Engineer: The target is a cyclic nucleotide-binding domain-containing protein from Actinomycetes: MRARDLFGEGTPFAGLAESHLEVLARAAREVSFAEGQRLFEEGAPAVGCWVVRRGCVAVDTVLPGQAPGVVQTLGPGQVVGWSWLVPPYRWHFGAVAVTPTLAVELDTEQLRAWAEHDPSFGYPVAMTLLATLLERLQATRARLLDLYGRPHER

The starting binder is a nanobody, numbered sequentially along its chain: QVKLQESGGGLVQPGGSLRLSCASSVPVSSIDFMGWYRQAPGKQRELVAGIFSNGETDYADSVKGRFTISRDDAKNTVFLQMNSLTTEDTAVYYCNALLILGFKLTKYWGQGTQVTVSS

Predicted complex (target, then binder):
């Protein structure tokens, strides 16, 4: 299976050079999560990164005295988990499969080692994840504004 | 609180087609994910197709190329067009909606509609 089949159109990695996609593919394996299975806990060491192939993953955050609050959902082609790239390398959010989910898992220890060793790989990958994070920041801001703008929410 | 009503199921011969509908009591454009699940007797419920609020779709491998999920915002309805049906597609089909209000994600289910593929 070609690297572009795993990381092509519909993923944030579609713009990377073929050689960089091949590095990603060497660090990749398919995994599945049952409905309700947690991918990771907020605050835990950030190990792993997933590209959703099927299903829906909820990104959540701790709410004192309550079930975790869901801040967004992620579907096919979207990346789950970016905290592995930035110090202190701990998850800023949690993630849980809310439907049966098939994903491509990336070995982030291997990827970070490659990125640190070879900036010609590291910089484009980091910029790709930064662009993804910016999109999610904008989406979260829009959701927050919508929540405060709803007239029946008191 | 969200109510989902499926329709369009029935008996069909192999190779035939059916179109399932799921009417929603709230705007479908405000729902984060809508999906069709199916459950054959003695089997686990499985996700067949889904559509996200931004219009992106997802399909199980077993139905890709044969089934199409679509959304009509004006009718508050999601459709599943099922073509080239086989006896393996026989199941009760359930509409599902995932909605985030505030920070709570809630799942809503319809009552299901029977699809039977038999000669």
């Amino acid at each position: 299976m070609r690297a572009r089949d795993l990381f092509g159109e519909g993923t944030p990695f579609a713009g990377l050079a073929e050689s960089h996609l091949e590095v990603l593919a060497r660090a990749a394996r398919e995994v599945s999560f049952a409905e309700g299975q947690r991918l990771f806990e907020e605050g835990a060491p950030a190990v792993g990164c997933w590209v959703v192939r099927r299903g829906c993953v909820a990104v959540d955050t701790v709410l004192p005295g309550q079930a975790p609050g869901v801040v967004q959902t992620l579907g096919p082609g979207q990346v789950v988990g970016w905290s592995w790239l930035v110090p202190p390398y701990r998850w800023h959010f949690g993630a849980v499969a809310v439907t049966p989910t098939l994903a491509v898992e990336l070995d982030t220890e291997q990827l970070r080692a490659w990125a640190e060793h070879d900036p010609s790989f590291g910089y484009p990958v980091a910029m790709t994840l930064l662009a993804t994070l910016l999109e999610r920041l904008q989406a979260t801001r829009a959701r927050l504004l919508d929540l405060y703008g709803r007239p029946h929410e008191r | 609180q969200v109510k989902l009503q499926e329709s369009g199921g029935g008996l069909v011969q192999p190779g035939g087609s059916l179109r399932l509908s799921c009417a929603s009591s709230v705007p479908v454009s405000s729902i984060d994910f809508m999906g069709w699940y199916r459950q054959a007797p003695g089997k686990q419920r499985e996700l067949v197709a889904g559509i996200f609020s931004n219009g992106e779709t997802d399909y199980a491998d077993s139905v890709k190329g044969r089934f199409t999920i679509s959304r009509d915002d004006a009718k508050n309805t999601v459709f599943l067009q099922m073509n080239s049906l086989t006896t393996e597609d026989t199941a009760v089909y359930y509409c599902n909606a995932l909605l985030i209000l505030g920070f709570k994600l809630t799942k809503y289910w319809g009552q299901g509609t029977q699809v039977t593929v038999s000669s």

Analyst: Every structure and outcome here comes from computer prediction, with nothing measured in a lab.

Engineer: Would F103L, in the binder's CDR3 loop, disrupt binding?

Analyst: No, predicted binding looks undisturbed, and the starting design stays. Phe103 rests against the target's Gly69 and Val71, while leucine meets Leu63 and Gly69. Both make a backbone-to-backbone hydrogen bond with the target's Val70, so the ring seems dispensable.

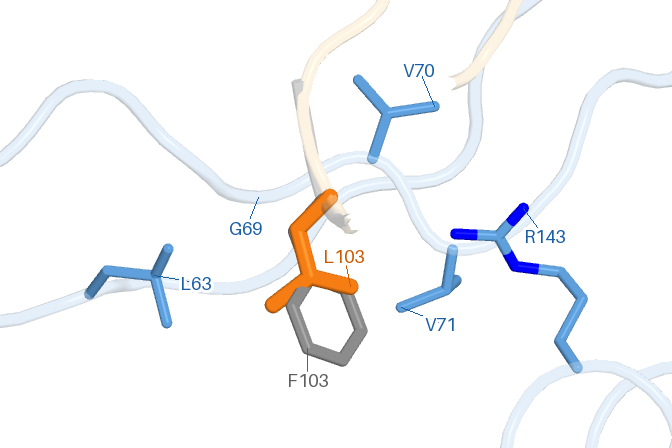
F103L near the target's Leu63, Gly69, Val70 and Val71, with the old side chain gray, the new one orange and target residues blue. The close-ups each come from a single predicted structure, whose polar contacts are dashed; the text counts only contacts that most of the models share.

Engineer: What is the expected outcome of F103Y relative to the starting design?

Analyst: Likely comparable, so it isn't kept. Tyrosine retains the target's Gly69 and the Val70 backbone bond but lets go of Val71, while the binder's Ile100 picks up the target's Thr73. The added hydroxyl finds no steady partner.

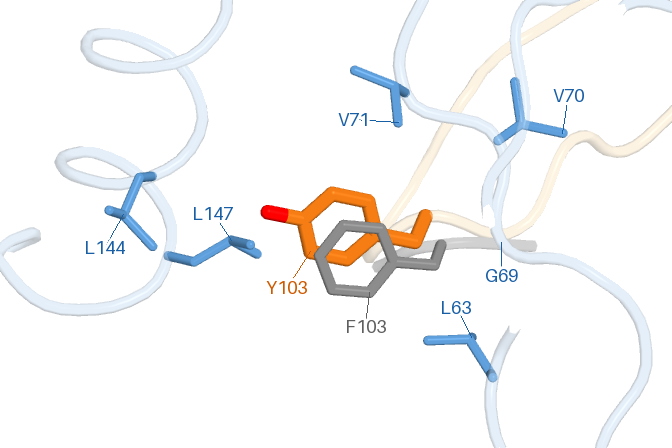
F103Y near the target's Gly69, Val70 and Val71.

Engineer: After I100L and L101G, both in CDR3, how well does this binder bind?

Analyst: Better than before, the prediction says, making this the best design so far. Ile100 lies against the target's Val70 and Gln72, whereas leucine lies against Val70 and Arg143. Position 101 has no steady contact either way. The binder's Phe33, Leu47 and Leu105 also gain contacts with the target's Thr99, Pro100 and Thr73, respectively. The binder may sit more snugly, but neither mutation can be credited alone.

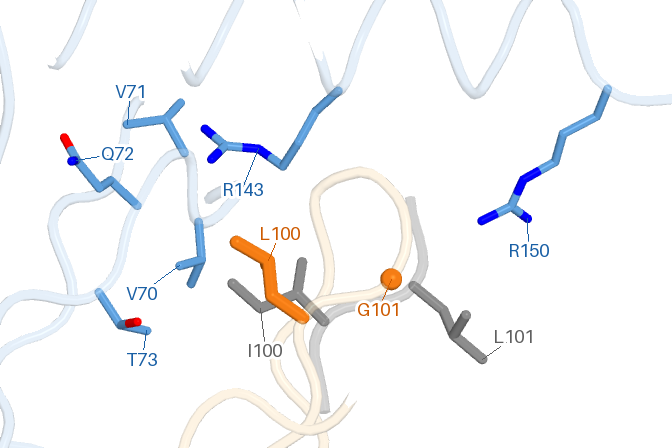
I100L and L101G near the target's Val70, Gln72 and Arg143.

Engineer: Consider F52Y in CDR2 together with L100Y. Do they raise, lower or preserve binding?

Analyst: They are predicted to lower it, so both are dropped. Tyr52 gains a hydrogen bond to the target's Gly55 backbone but loses phenylalanine's contacts with Cys56 and Gly75. Tyr100 spreads across the target's Val70 to Thr73 and bonds to the backbone there, and the binder's Asp58 gains a salt bridge with the target's Arg54. Burying polar groups may cost more than these bonds repay, though the blame can't be divided.

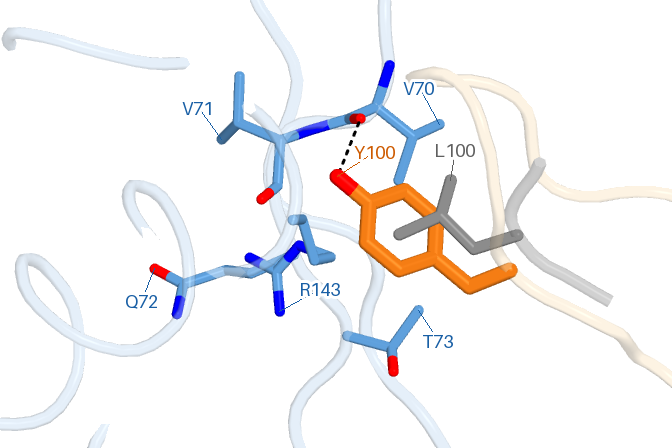
L100Y near the target's Val70, Val71, Gln72, Thr73 and Arg143.

Engineer: Does F103H improve binding?

Analyst: No, it makes predicted binding worse and is discarded. Histidine keeps the backbone bond to the target's Val70, but trades packing on Val70 and Val71 for Leu63. Leucine and tyrosine were tolerated without Val71, so the likelier problem is that a more polar ring suits this greasy patch poorly.

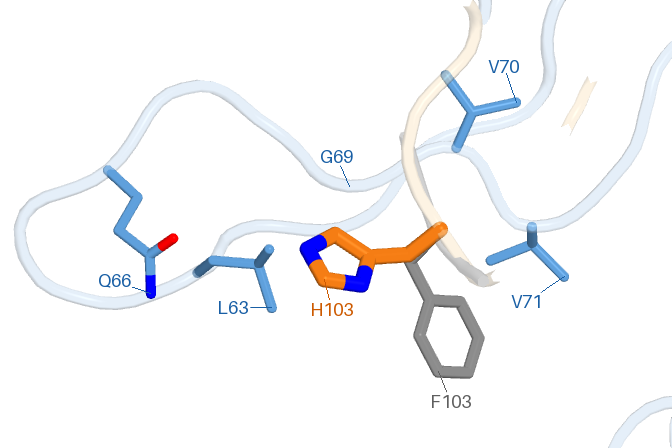
F103H near the target's Leu63, Gly69, Val70 and Val71.

Engineer: Can you tell me how binding shifts, if at all, with D58E in CDR2?

Analyst: It shifts upward in the prediction, and this becomes the best design so far. Both acids lie against the target's Arg54 and hydrogen bond to its Gly55 backbone. Glutamate's extra carbon may allow a more relaxed geometry, but the unchanged contacts don't explain the gain.

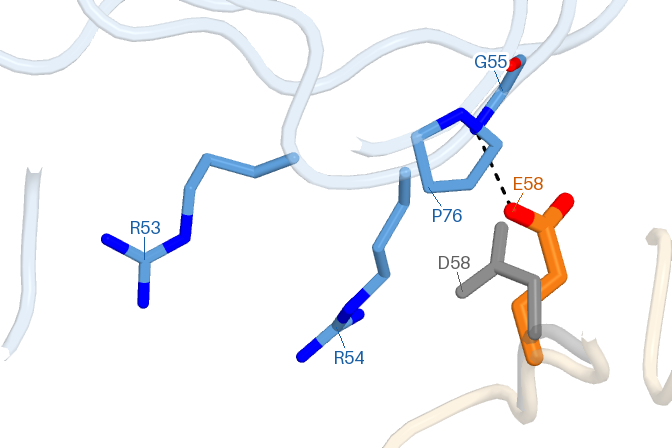
D58E near the target's Arg54 and Gly55.

Engineer: Would L100Y with L105T, both in CDR3, disrupt binding?

Analyst: Yes, predicted binding is severely disrupted, and both leucines stay. Leu100 covers the target's Val70 and Gln72, and Leu105 covers Val70, Thr73 and Val98. The mutant can't be placed reliably on the target, so its contacts are unknown. Enlarging one leucine while making the other smaller and more polar plausibly spoils their shared fit around Val70.

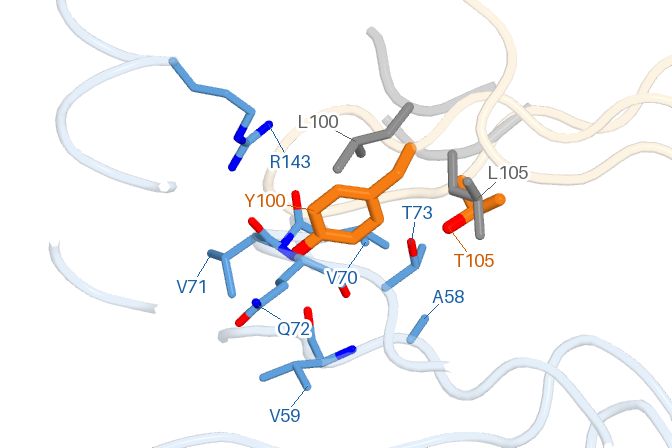
L100Y and L105T laid onto the earlier design's pose, near the target's Val70, Gln72 and Thr73.

Engineer: What is expected of G101L with F103L, relative to the best design so far?

Analyst: Binding is likely improved, and both are carried forward. Leu103 keeps phenylalanine's contacts with the target's Gly69, Val70 and Val71 and adds Leu63. Position 101, back to its original leucine, still has no steady contact, though it could stiffen the loop. F103L alone was neutral in the starting design, so the gain may depend on the neighboring residues.

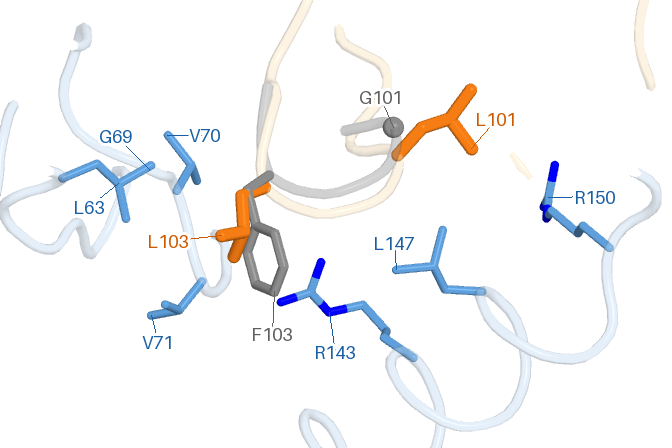
F103L and G101L near the target's Leu63, Gly69, Val70 and Val71.

Engineer: After G102R in CDR3, how well does it bind?

Analyst: Probably less well than before, so glycine stays. The Gly102 backbone hydrogen bonds to the target's Arg143. Arginine loses that bond and only grazes the target's Leu147. The loop may need a shape that glycine adopts most easily.

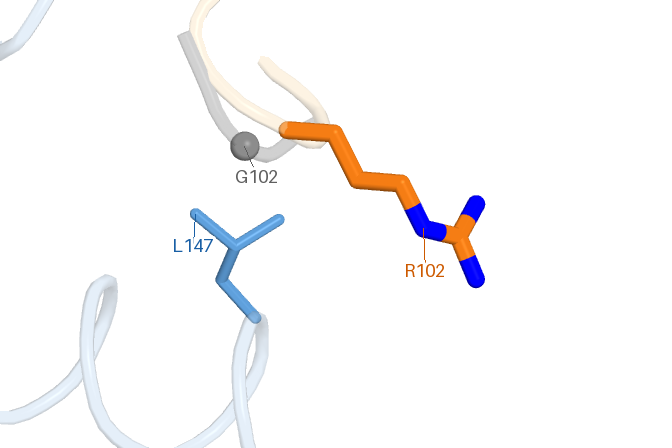
G102R near the target's Leu147.

Engineer: Consider F52Y on its own. Does it raise, lower or preserve binding?

Analyst: It lowers predicted binding and isn't kept. Tyrosine retains phenylalanine's contacts with the target's Gly55, Cys56, Gly75 and Pro76, and adds a bond to the Gly55 backbone. However, the binder's framework Tyr37 loses its hydrogen bond to the target's Glu35. Accommodating the hydroxyl may nudge the binder out of place, which could also account for some of the earlier loss alongside L100Y.

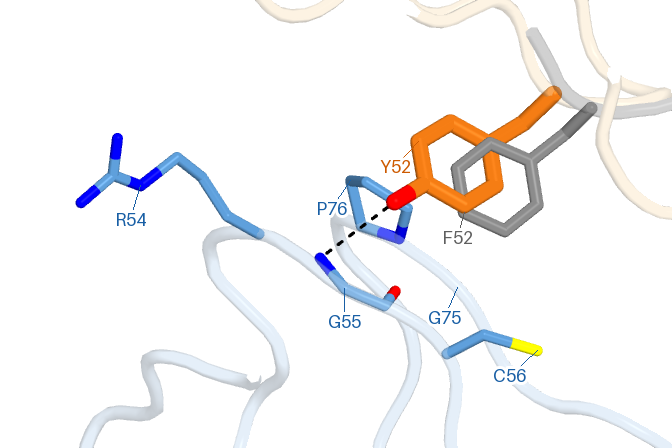
F52Y near the target's Gly55, Cys56, Gly75 and Pro76.

Engineer: Does Y59N in CDR2 with L98F in CDR3 improve binding?

Analyst: No, the pair is predicted to make it worse, and neither is retained. Tyr59 bonds through its backbone to the target's Arg54, which asparagine merely brushes. Leu98 sits on the target's Cys56 and Val98, while phenylalanine sits on Val98 and Thr99. The binder's Lys107 also loses its bond to the target's Val98 backbone. Either mutation could be responsible.

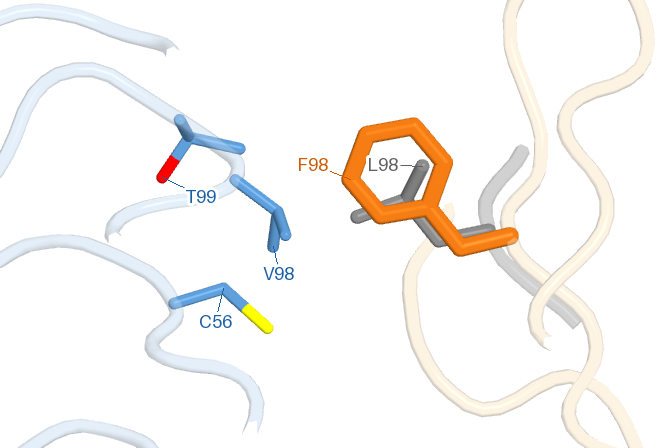
L98F near the target's Cys56, Val98 and Thr99.

Engineer: How does binding shift, if at all, with S30T in CDR1?

Analyst: It isn't predicted to shift, so serine stays. Neither residue has a steady contact with the target, which probably leaves the extra methyl group little to do.

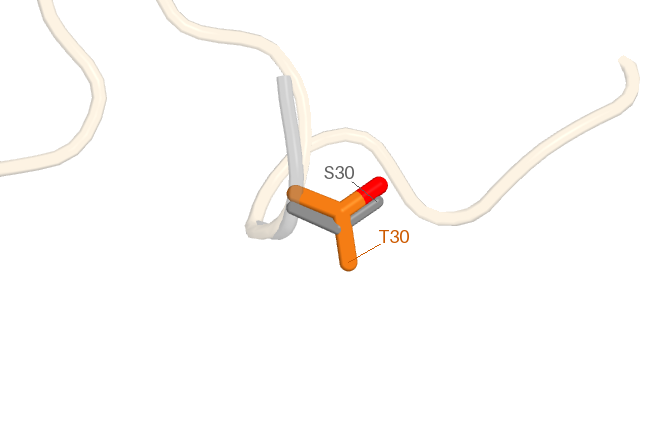
S30T, with no target residue close enough to be drawn.

Engineer: Would F52I with L101I disrupt binding?

Analyst: Yes, predicted binding falls sharply, and both are rejected. Of the four target residues under Phe52, isoleucine reaches only Gly75. The binder's Phe33 picks up the target's Cys56, but the bond from its Tyr37 to the target's Glu35 disappears. Position 101 makes no steady contact in either form. Losing the flat ring is the likelier cause, though the two mutations aren't separated.

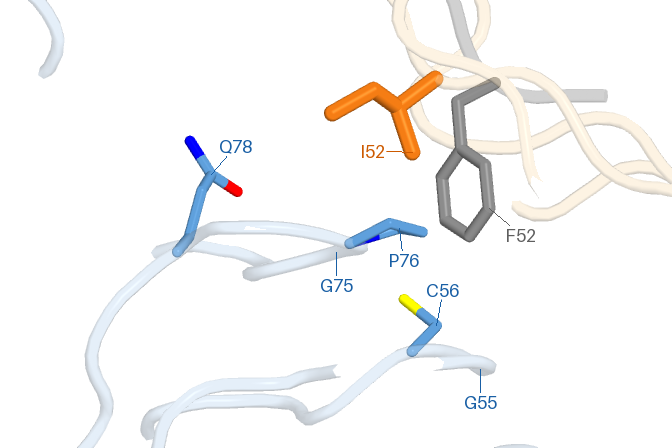
F52I near the target's Gly55, Cys56, Gly75 and Pro76.

Engineer: What is the expected outcome of G102I relative to the best design so far?

Analyst: Binding is likely impaired, so glycine stays again. Isoleucine rests on the target's Leu147 but gives up the backbone bond to Arg143, and the binder's Lys107 loses its bond to the target's Val98 backbone. As with arginine, adding a side chain seems to disturb the loop.

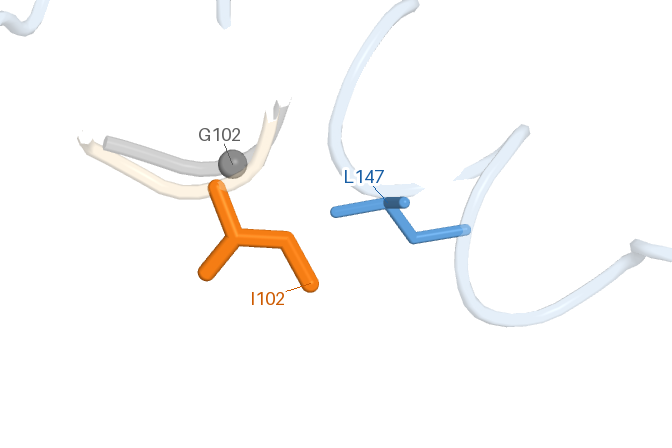
G102I near the target's Leu147.

Engineer: After Y59I and G102E, how well does it bind?

Analyst: Probably less well, and both are dropped. Ile59 loses the backbone bond to the target's Arg54 and hardly reaches it. Glu102 loses glycine's bond to the target's Arg143 and finds no steady contact, despite their opposite charges. This fits the other Gly102 mutants, though Y59I may contribute.

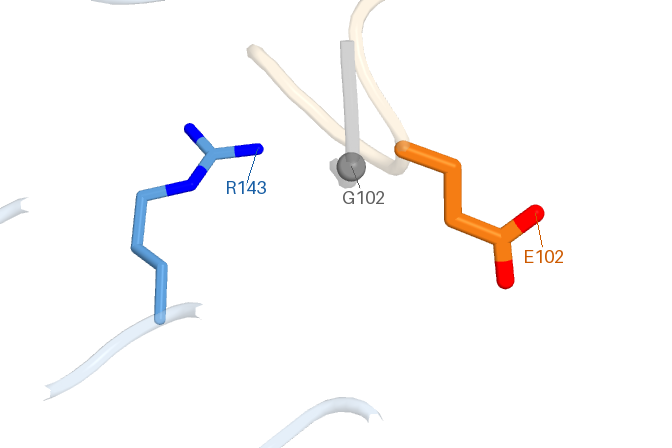
G102E near the target's Arg143.

Engineer: Which design comes out best overall?

Analyst: The one carrying D58E, I100L and F103L, with Leu101 restored. It has a confidently modelled interface and is predicted to bind far better than the start: QVKLQESGGGLVQPGGSLRLSCASSVPVSSIDFMGWYRQAPGKQRELVAGIFSNGETEYADSVKGRFTISRDDAKNTVFLQMNSLTTEDTAVYYCNALLLLGLKLTKYWGQGTQVTVSS

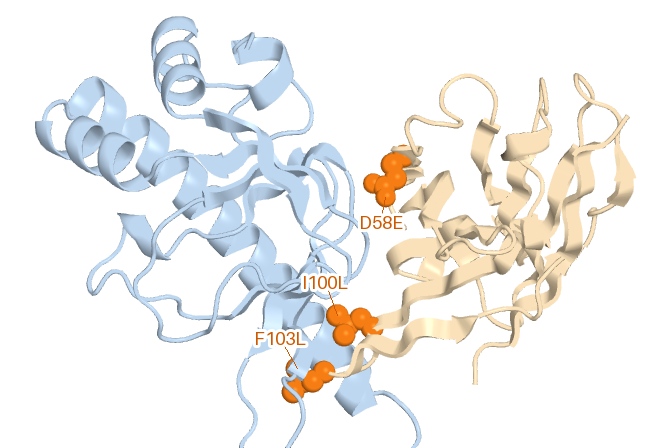
The final complex, with the target pale blue, the binder pale orange and side chains that differ from the start as orange spheres.

Engineer: What does this target want from a binder?

Analyst: The predictions favor hydrophobic CDR3 side chains around the target's Val70, with leucines at binder positions 100, 103 and 105 and a backbone bond from 103. Beside them, Gly102 bonds to the target's Arg143, and Leu98 covers its Cys56 and Val98. In CDR2, they favor phenylalanine at 52, over the target's Gly55, Cys56, Gly75 and Pro76, and glutamate at 58, beside its Arg54.

Polar contacts complete the modelled interface. The binder's Tyr59 backbone and Asp61 engage the target's Arg54, while its Tyr37 and Lys107 engage the target's Glu35.

The predictions disfavor replacing Gly102, histidine at 103 and tyrosine at 52. Tyrosine at 100, threonine at 105, isoleucine at 52, phenylalanine at 98 and replacements of Tyr59 are also suspect, though each appears only in paired mutations. Extra hydrogen bonds alone don't ensure better predicted binding, so preserve the existing fit first.